An arginine stands out at the binding site of this target, a bacterial nuclear transport factor 2 family protein. It sits on a strand near two phenylalanines and an isoleucine, in a surface that also includes several acidic residues and a tail ending in lysines.

Target sequence: MIINLSSQRWPAALAAILLACAPAVAEQEPDPEITATVERFHAALNKGDAAAAMALLAPDARILESGHTETRAEYEKGHLSADIEFAQAVPGKREDVSTRQEGSVAWSTSTSRTTGNFKGRAIDSAGTELMVLSKTADGWRIRAIHWSSRSLLKK

Starting minibinder, 65 residues: NEKLDAKIEELEEEGLSTLEAASRLYDFYKENVGKGDDDTELFYYMEKYLGMSPSTVDRFFKKKQ

Here is the predicted structure of the unmutated complex.
């Protein structure tokens, strides 16, 4: 009894199973525009450019400080002008800047030391800042800021 | 300042928001502690014990005036 074998054979090399064993991907370098956006916000405060500062905040931005939260509109109404006045009178230095990105979301942390004189009183303040940002069609926008500070003055 | 220290302890027990505590401390200071227009010690207490930044303290005082 003769077994009639079909002459059509699949190439023997077709059994390549692509095992998508992607190695754990090292975290990518953050988009440098994230840090640039944070820097522009602070530069706007230092220059007294309220419109430039506000343009970097997302429409739904929240500002958190001292156990209190403000909407974007509330920040603009009075807090922004106080931050501008202080920044122009007592320039601080941001240090230990760390920026991380995960897709279209980013966060930036920094510390600051602010030393000087403001309206006749001595200032020596240590601050911290967290900013959360998201990428929009028009670039990165700040969605949340948390500030805290501690006076280093001694009586 | 013994008066301000005692007031801070009292306010901490009340569970107030920062702005409520600041308002209570301001009124207490002006009535019981302050001398003339020297608010330096009040600024120190707000910044140190209420965690208010210098710009936040300044904004608070603008609202009071």

Nothing was measured at the bench, so every structure and outcome here is a computed prediction. Each design made one change to the binder's parent sequence, meaning the best one up to that point.

Predicted affinity for the D58F variant went down. In binder helix 4, D58 lay against target F118 and K119 and formed a salt bridge with the lysine, though it also sat near the like charge of target E85. The phenylalanine version could not be placed confidently, so the loss of the salt bridge is only a plausible explanation.

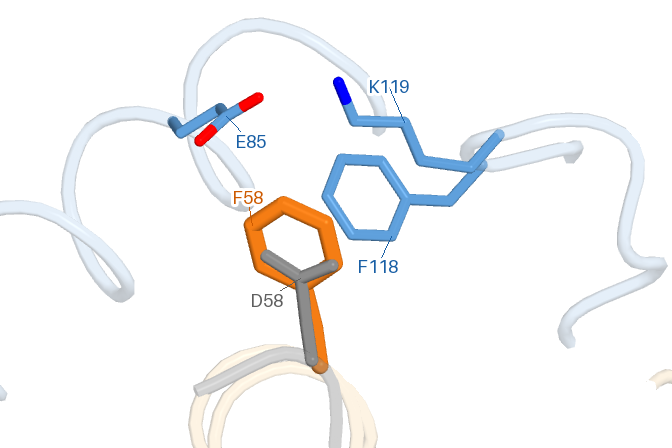
D58F, with the old side chain in gray, the new one in orange, and target E85, F118 and K119 in blue. In every panel, a dashed line is a polar contact in that particular model; the text follows the consensus of the predictions, so the two can differ.

Y44F was likely beneficial for binding and became the parent sequence. In helix 3, the tyrosine had rested against L153 and K155 of the target's tail. Phenylalanine kept both and added target K154, while binder K48 gained a hydrogen bond to the backbone of target S151. Without its hydroxyl, the ring may have settled better among the tail's aliphatic groups.

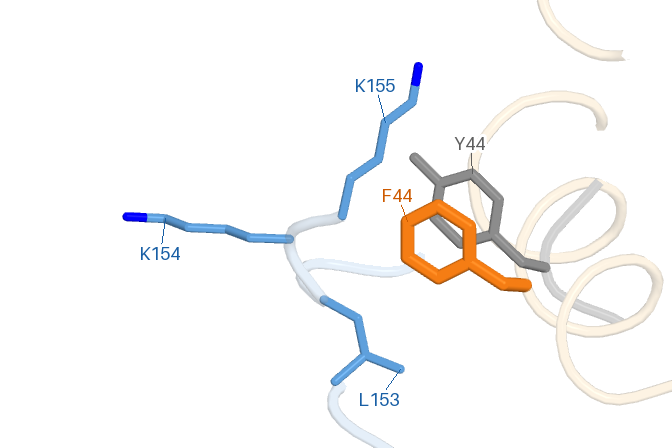
Y44F beside target L153, K154 and K155.

M52Q was evaluated next, and the computed call was strongly unfavorable. M52, in the loop between binder helices 3 and 4, only grazed target S66 and S149, and the glutamine version gave no reliable bound structure. Such light contacts don't explain the loss, though methionine may have helped shape the loop.

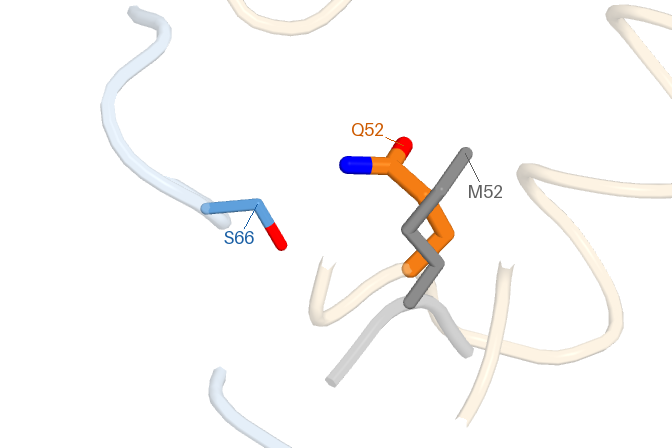
M52Q near target S66.

The E47Q form was predicted to grip the target more tightly, and it was carried forward with Y44F. In helix 3, E47 had formed a salt bridge with the target's arginine, R121, whereas glutamine lay against target S151. R121 now paired with binder D39 and D58, and binder F43 reached target I123. Those gains apparently outweighed the loss of the old bridge and of hydrogen bonds from binder K48 and P54. Removing a salt bridge may pay when its partner has other places to go.

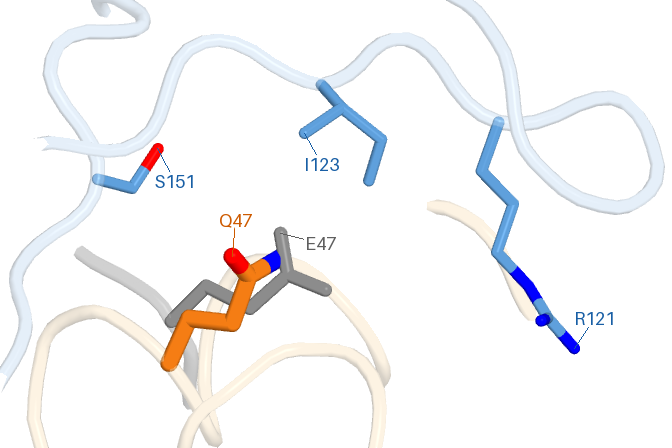
E47Q with target R121, I123 and S151.

With T56L, the modelled complex seemed more loosely bound. This helix 4 threonine lightly touched target E65 and H79, and leucine made equally faint contact with target E65 and S66. It probably brought nonpolar bulk into a polar spot without earning any real packing.

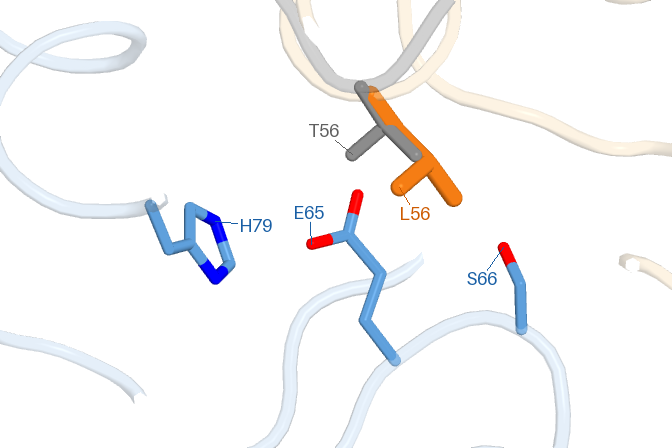
T56L with target E65, S66 and H79.

Predicted affinity for the F43L variant fell sharply. From helix 3, F43 had packed against target R121 and I123, and with leucine the binding arrangement became uncertain. A smaller, branched side chain probably could not replace the flat face that the ring offered the arginine.

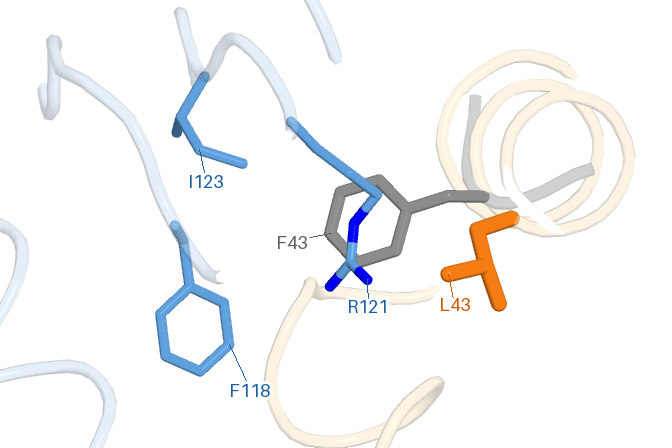
F43L with target F118, R121 and I123.

F43Y was likely very detrimental relative to the parent sequence. Tyrosine still met target R121 and I123, but binder D58 lost its salt bridge to R121. The extra hydroxyl may have disturbed the arginine's position. Together with the leucine result, this suggested a need for phenylalanine's particular shape.

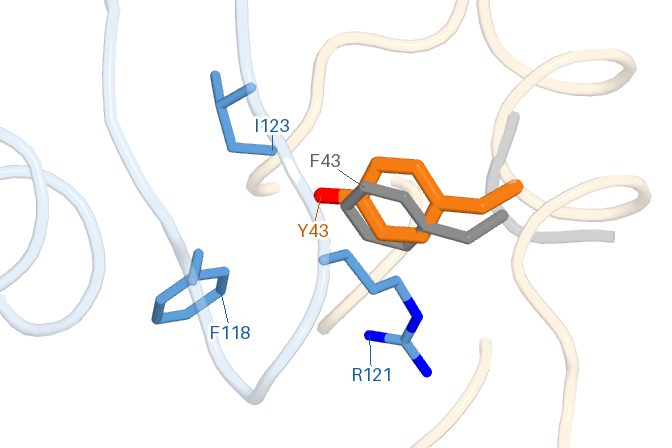
F43Y with target F118, R121 and I123.

For M52Y, the predicted effect on binding was unfavorable. Tyrosine made fuller contact with target S66 than methionine had, yet binder D5, F44 and Y49 each lost an interaction with the target's terminal lysines. A bulkier loop residue may have shifted the binder at the expense of its hold on the tail.

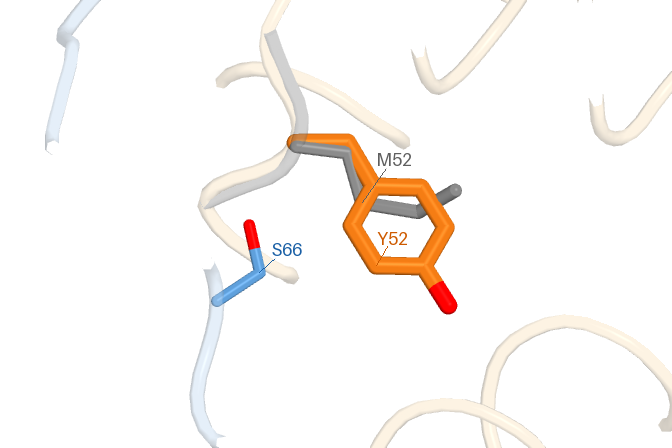
M52Y near target S66.

The D58E form was expected to hold the target less tightly. Glutamate kept the packing against target F118 and K119 and the salt bridges to K119 and R121, and it was no longer close to target E85. The contacts therefore don't account for the result, although a longer side chain generally costs more to immobilize.

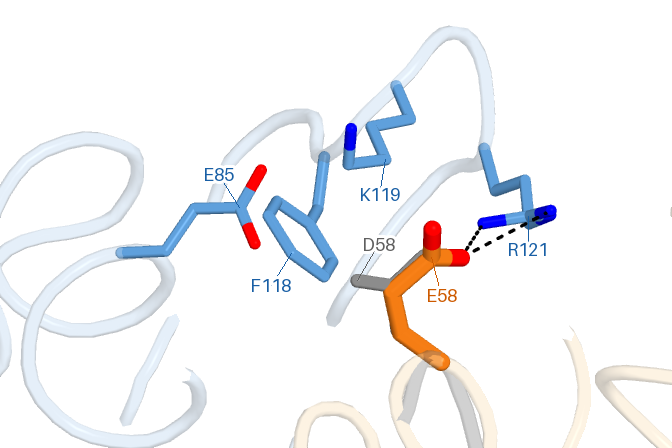
D58E among target E85, F118, K119 and R121.

With T18I, the modelled complex seemed about as tightly bound, and the parent sequence stayed. In helix 2, T18 touched target S66 and hydrogen-bonded to its backbone. Isoleucine kept only the packing, and binder G51 also lost its backbone hydrogen bond to S66. Either those bonds contributed little or the nonpolar contact made up for them.

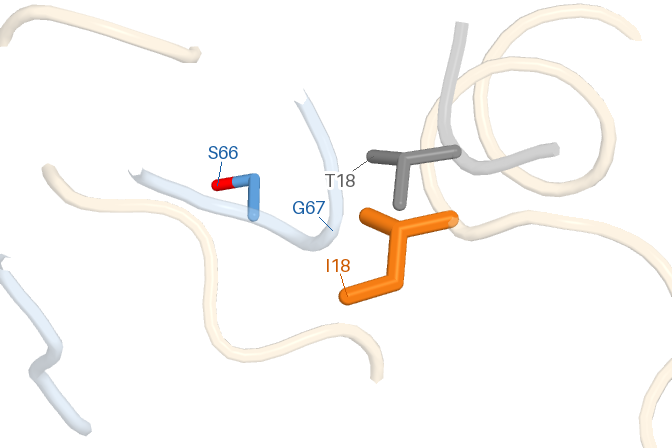
T18I beside target S66 and G67.

Predicted affinity dropped steeply when D58F was tried again, now alongside Y44F and E47Q. In this parent sequence the aspartate bridged to both K119 and R121 of the target, which may be why replacing it cost more than before. Once again, the phenylalanine design yielded no trustworthy complex to inspect.

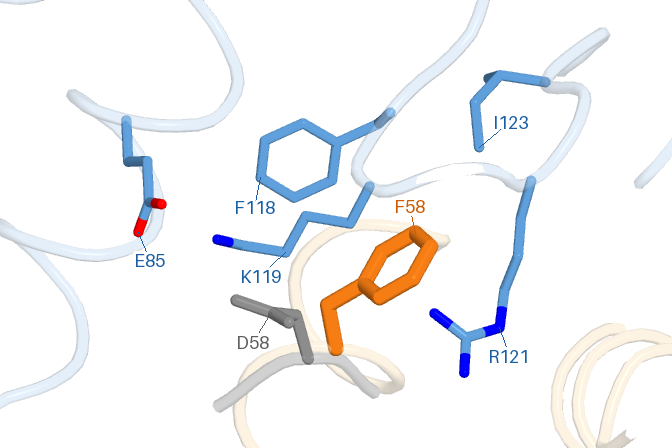
D58F among target E85, F118, K119, R121 and I123.

Y49K was likely detrimental to binding. The helix 3 tyrosine had both packed against and hydrogen-bonded to target K155, whereas lysine found no lasting partner. Binder D5 also lost its salt bridge to K155, and binder F44 lost contact with target K154. A positive charge was presumably a poor neighbor for two lysines.

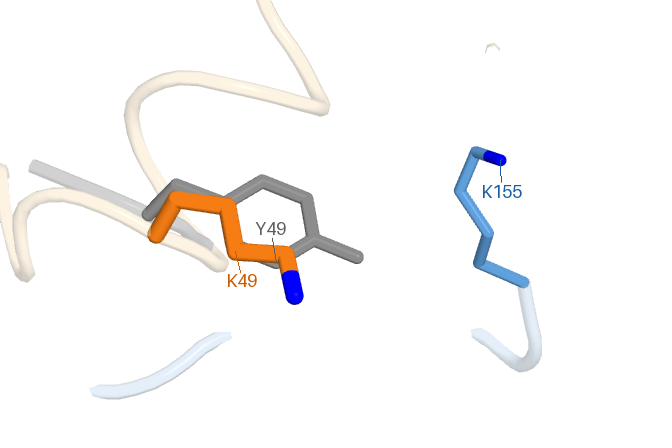
Y49K near target K155.

The computed call on R59Y was strongly favorable, and the change joined the parent sequence. In helix 4, arginine had formed a salt bridge with target E70 and leaned on target H79 and A82. Tyrosine gave up the bridge but covered G78 as well as H79 and A82 along the target helix. New hydrogen bonds also linked the binder's S53 backbone to target E65, and binder T56 to target H79. Glycine and alanine leave a shallow surface that can suit a flat ring, which may have seated this part of the binder better.

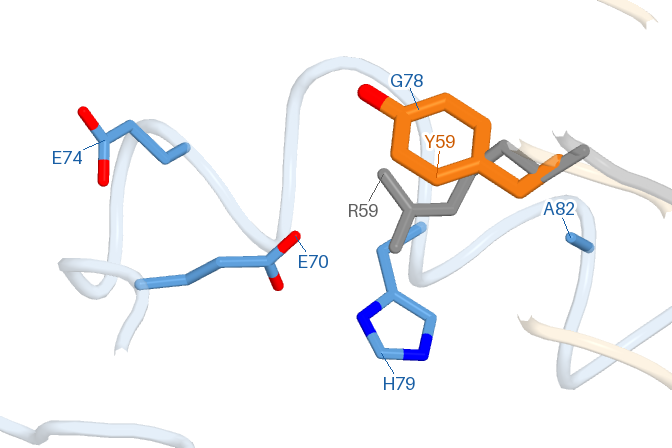
R59Y with target E70, E74, G78, H79 and A82.

The S55T form was predicted to grip far less tightly. S55, in helix 4, hydrogen-bonded to target D83 and touched target F86. Threonine kept both interactions and added packing against target A82 and D83, but neighboring binder T56 lost its hydrogen bond to target H79. The added contact may really have been crowding by the extra methyl group.

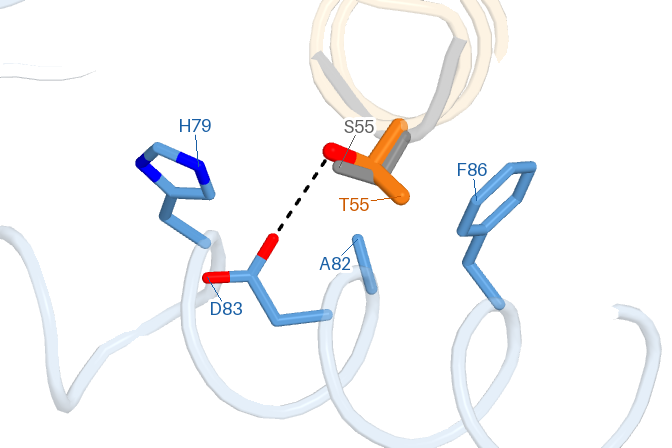
S55T with target H79, A82, D83 and F86.

With T18R, the computed complex seemed about as tight as before, so threonine was retained. Arginine exchanged the contacts at target S66 for a hydrogen bond to the backbone of target E65 and packing against target H68. Elsewhere, binder T56 gained packing while L19 and Y49 lost some, in what looked like an even trade.

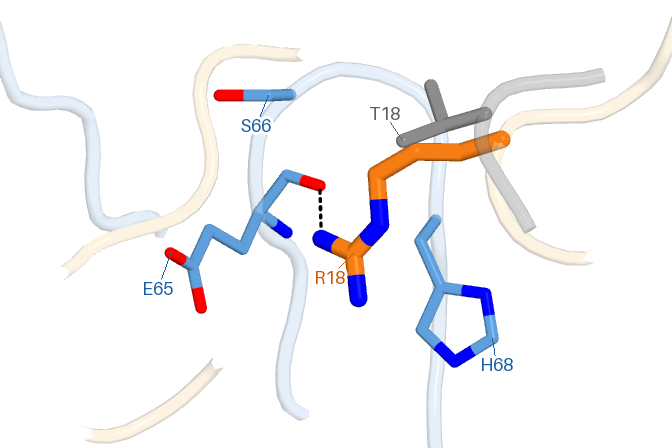
T18R with target E65, S66 and H68.

Predicted affinity for the M52K variant went down a long way. Lysine engaged the target more than methionine had, lying against E65 and S66 and hydrogen-bonding to the E65 backbone, but binder Y49 let go of target K155. As with glutamine and tyrosine, the result fit the idea that methionine's flexible, nonpolar chain supported the binder's own shape.

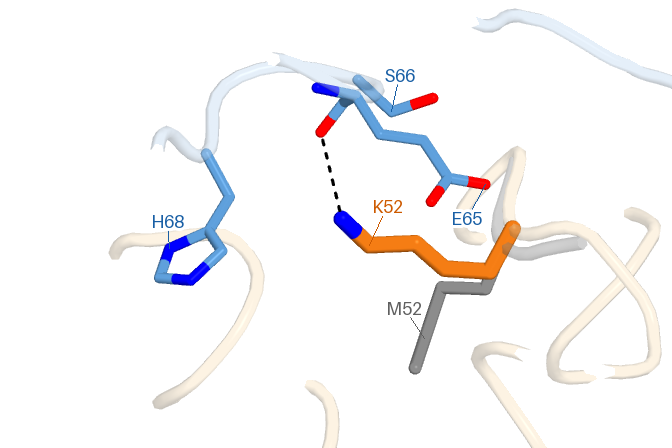
M52K with target E65, S66 and H68.

D58H was likely neutral for binding and was not kept. Histidine lost the salt bridges to target K119 and R121 but stayed against F118 and K119, added contact with target A82 and E85, and hydrogen-bonded to E85. Turning that repulsive neighbor into a partner may have repaid the loss, something phenylalanine's ring could not do.

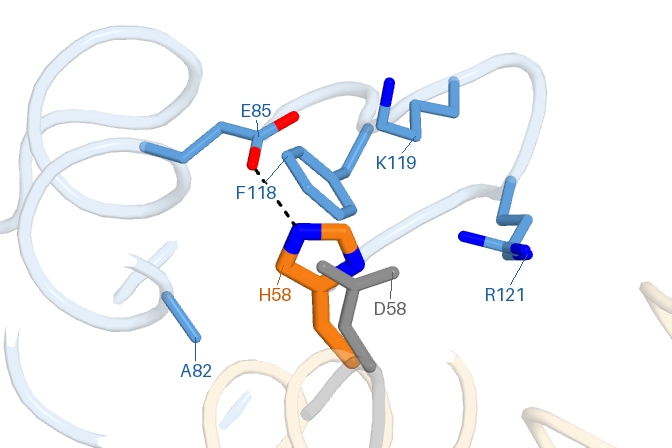
D58H among target A82, E85, F118, K119 and R121.

For L50F, the computed call was neutral, and leucine stayed. At the end of helix 3, L50 had only brushed target S66. The phenylalanine design gained hydrogen bonds from its backbone to target S66 and S149, along with packing of binder T56 against target E65, but binder Y49 lost its hold on target K155. The gains and losses appeared to cancel.

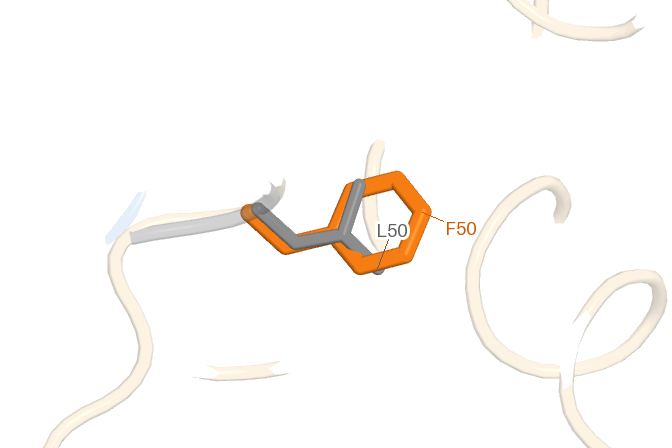
L50F on the binder, with no target residue near enough to be drawn.

The best design overall carried Y44F, E47Q and R59Y. It had a confidently modelled interface and was predicted to bind far better than the start.

Final sequence: NEKLDAKIEELEEEGLSTLEAASRLYDFYKENVGKGDDDTELFFYMQKYLGMSPSTVDYFFKKKQ

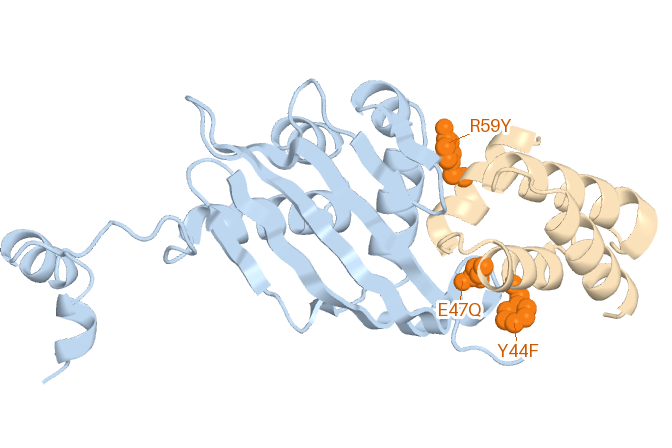
The whole final complex, with the target in pale blue, the binder in pale orange and the side chains changed by Y44F, E47Q and R59Y as orange spheres.

For a binder to this target, the predictions favored aromatic rings on three patches: F43 against target R121 and I123, F44 and Y49 along the target's tail, and Y59 over target G78, H79 and A82. Around target R121, they favored a neutral glutamine at binder position 47, with D39 and D58 supplying the salt bridges. Histidine was an equal alternative at 58, but glutamate and phenylalanine were not. They also favored a small serine at binder position 55 facing target D83, a polar threonine at 56 and methionine at 52, while positions 18 and 50 tolerated the changes tried.

The changes to avoid, by the same predictions, were added bulk at 55 or 56, leucine or tyrosine at 43, lysine at 49 beside the target's basic tail, and replacing M52 merely because it made so little contact with the target.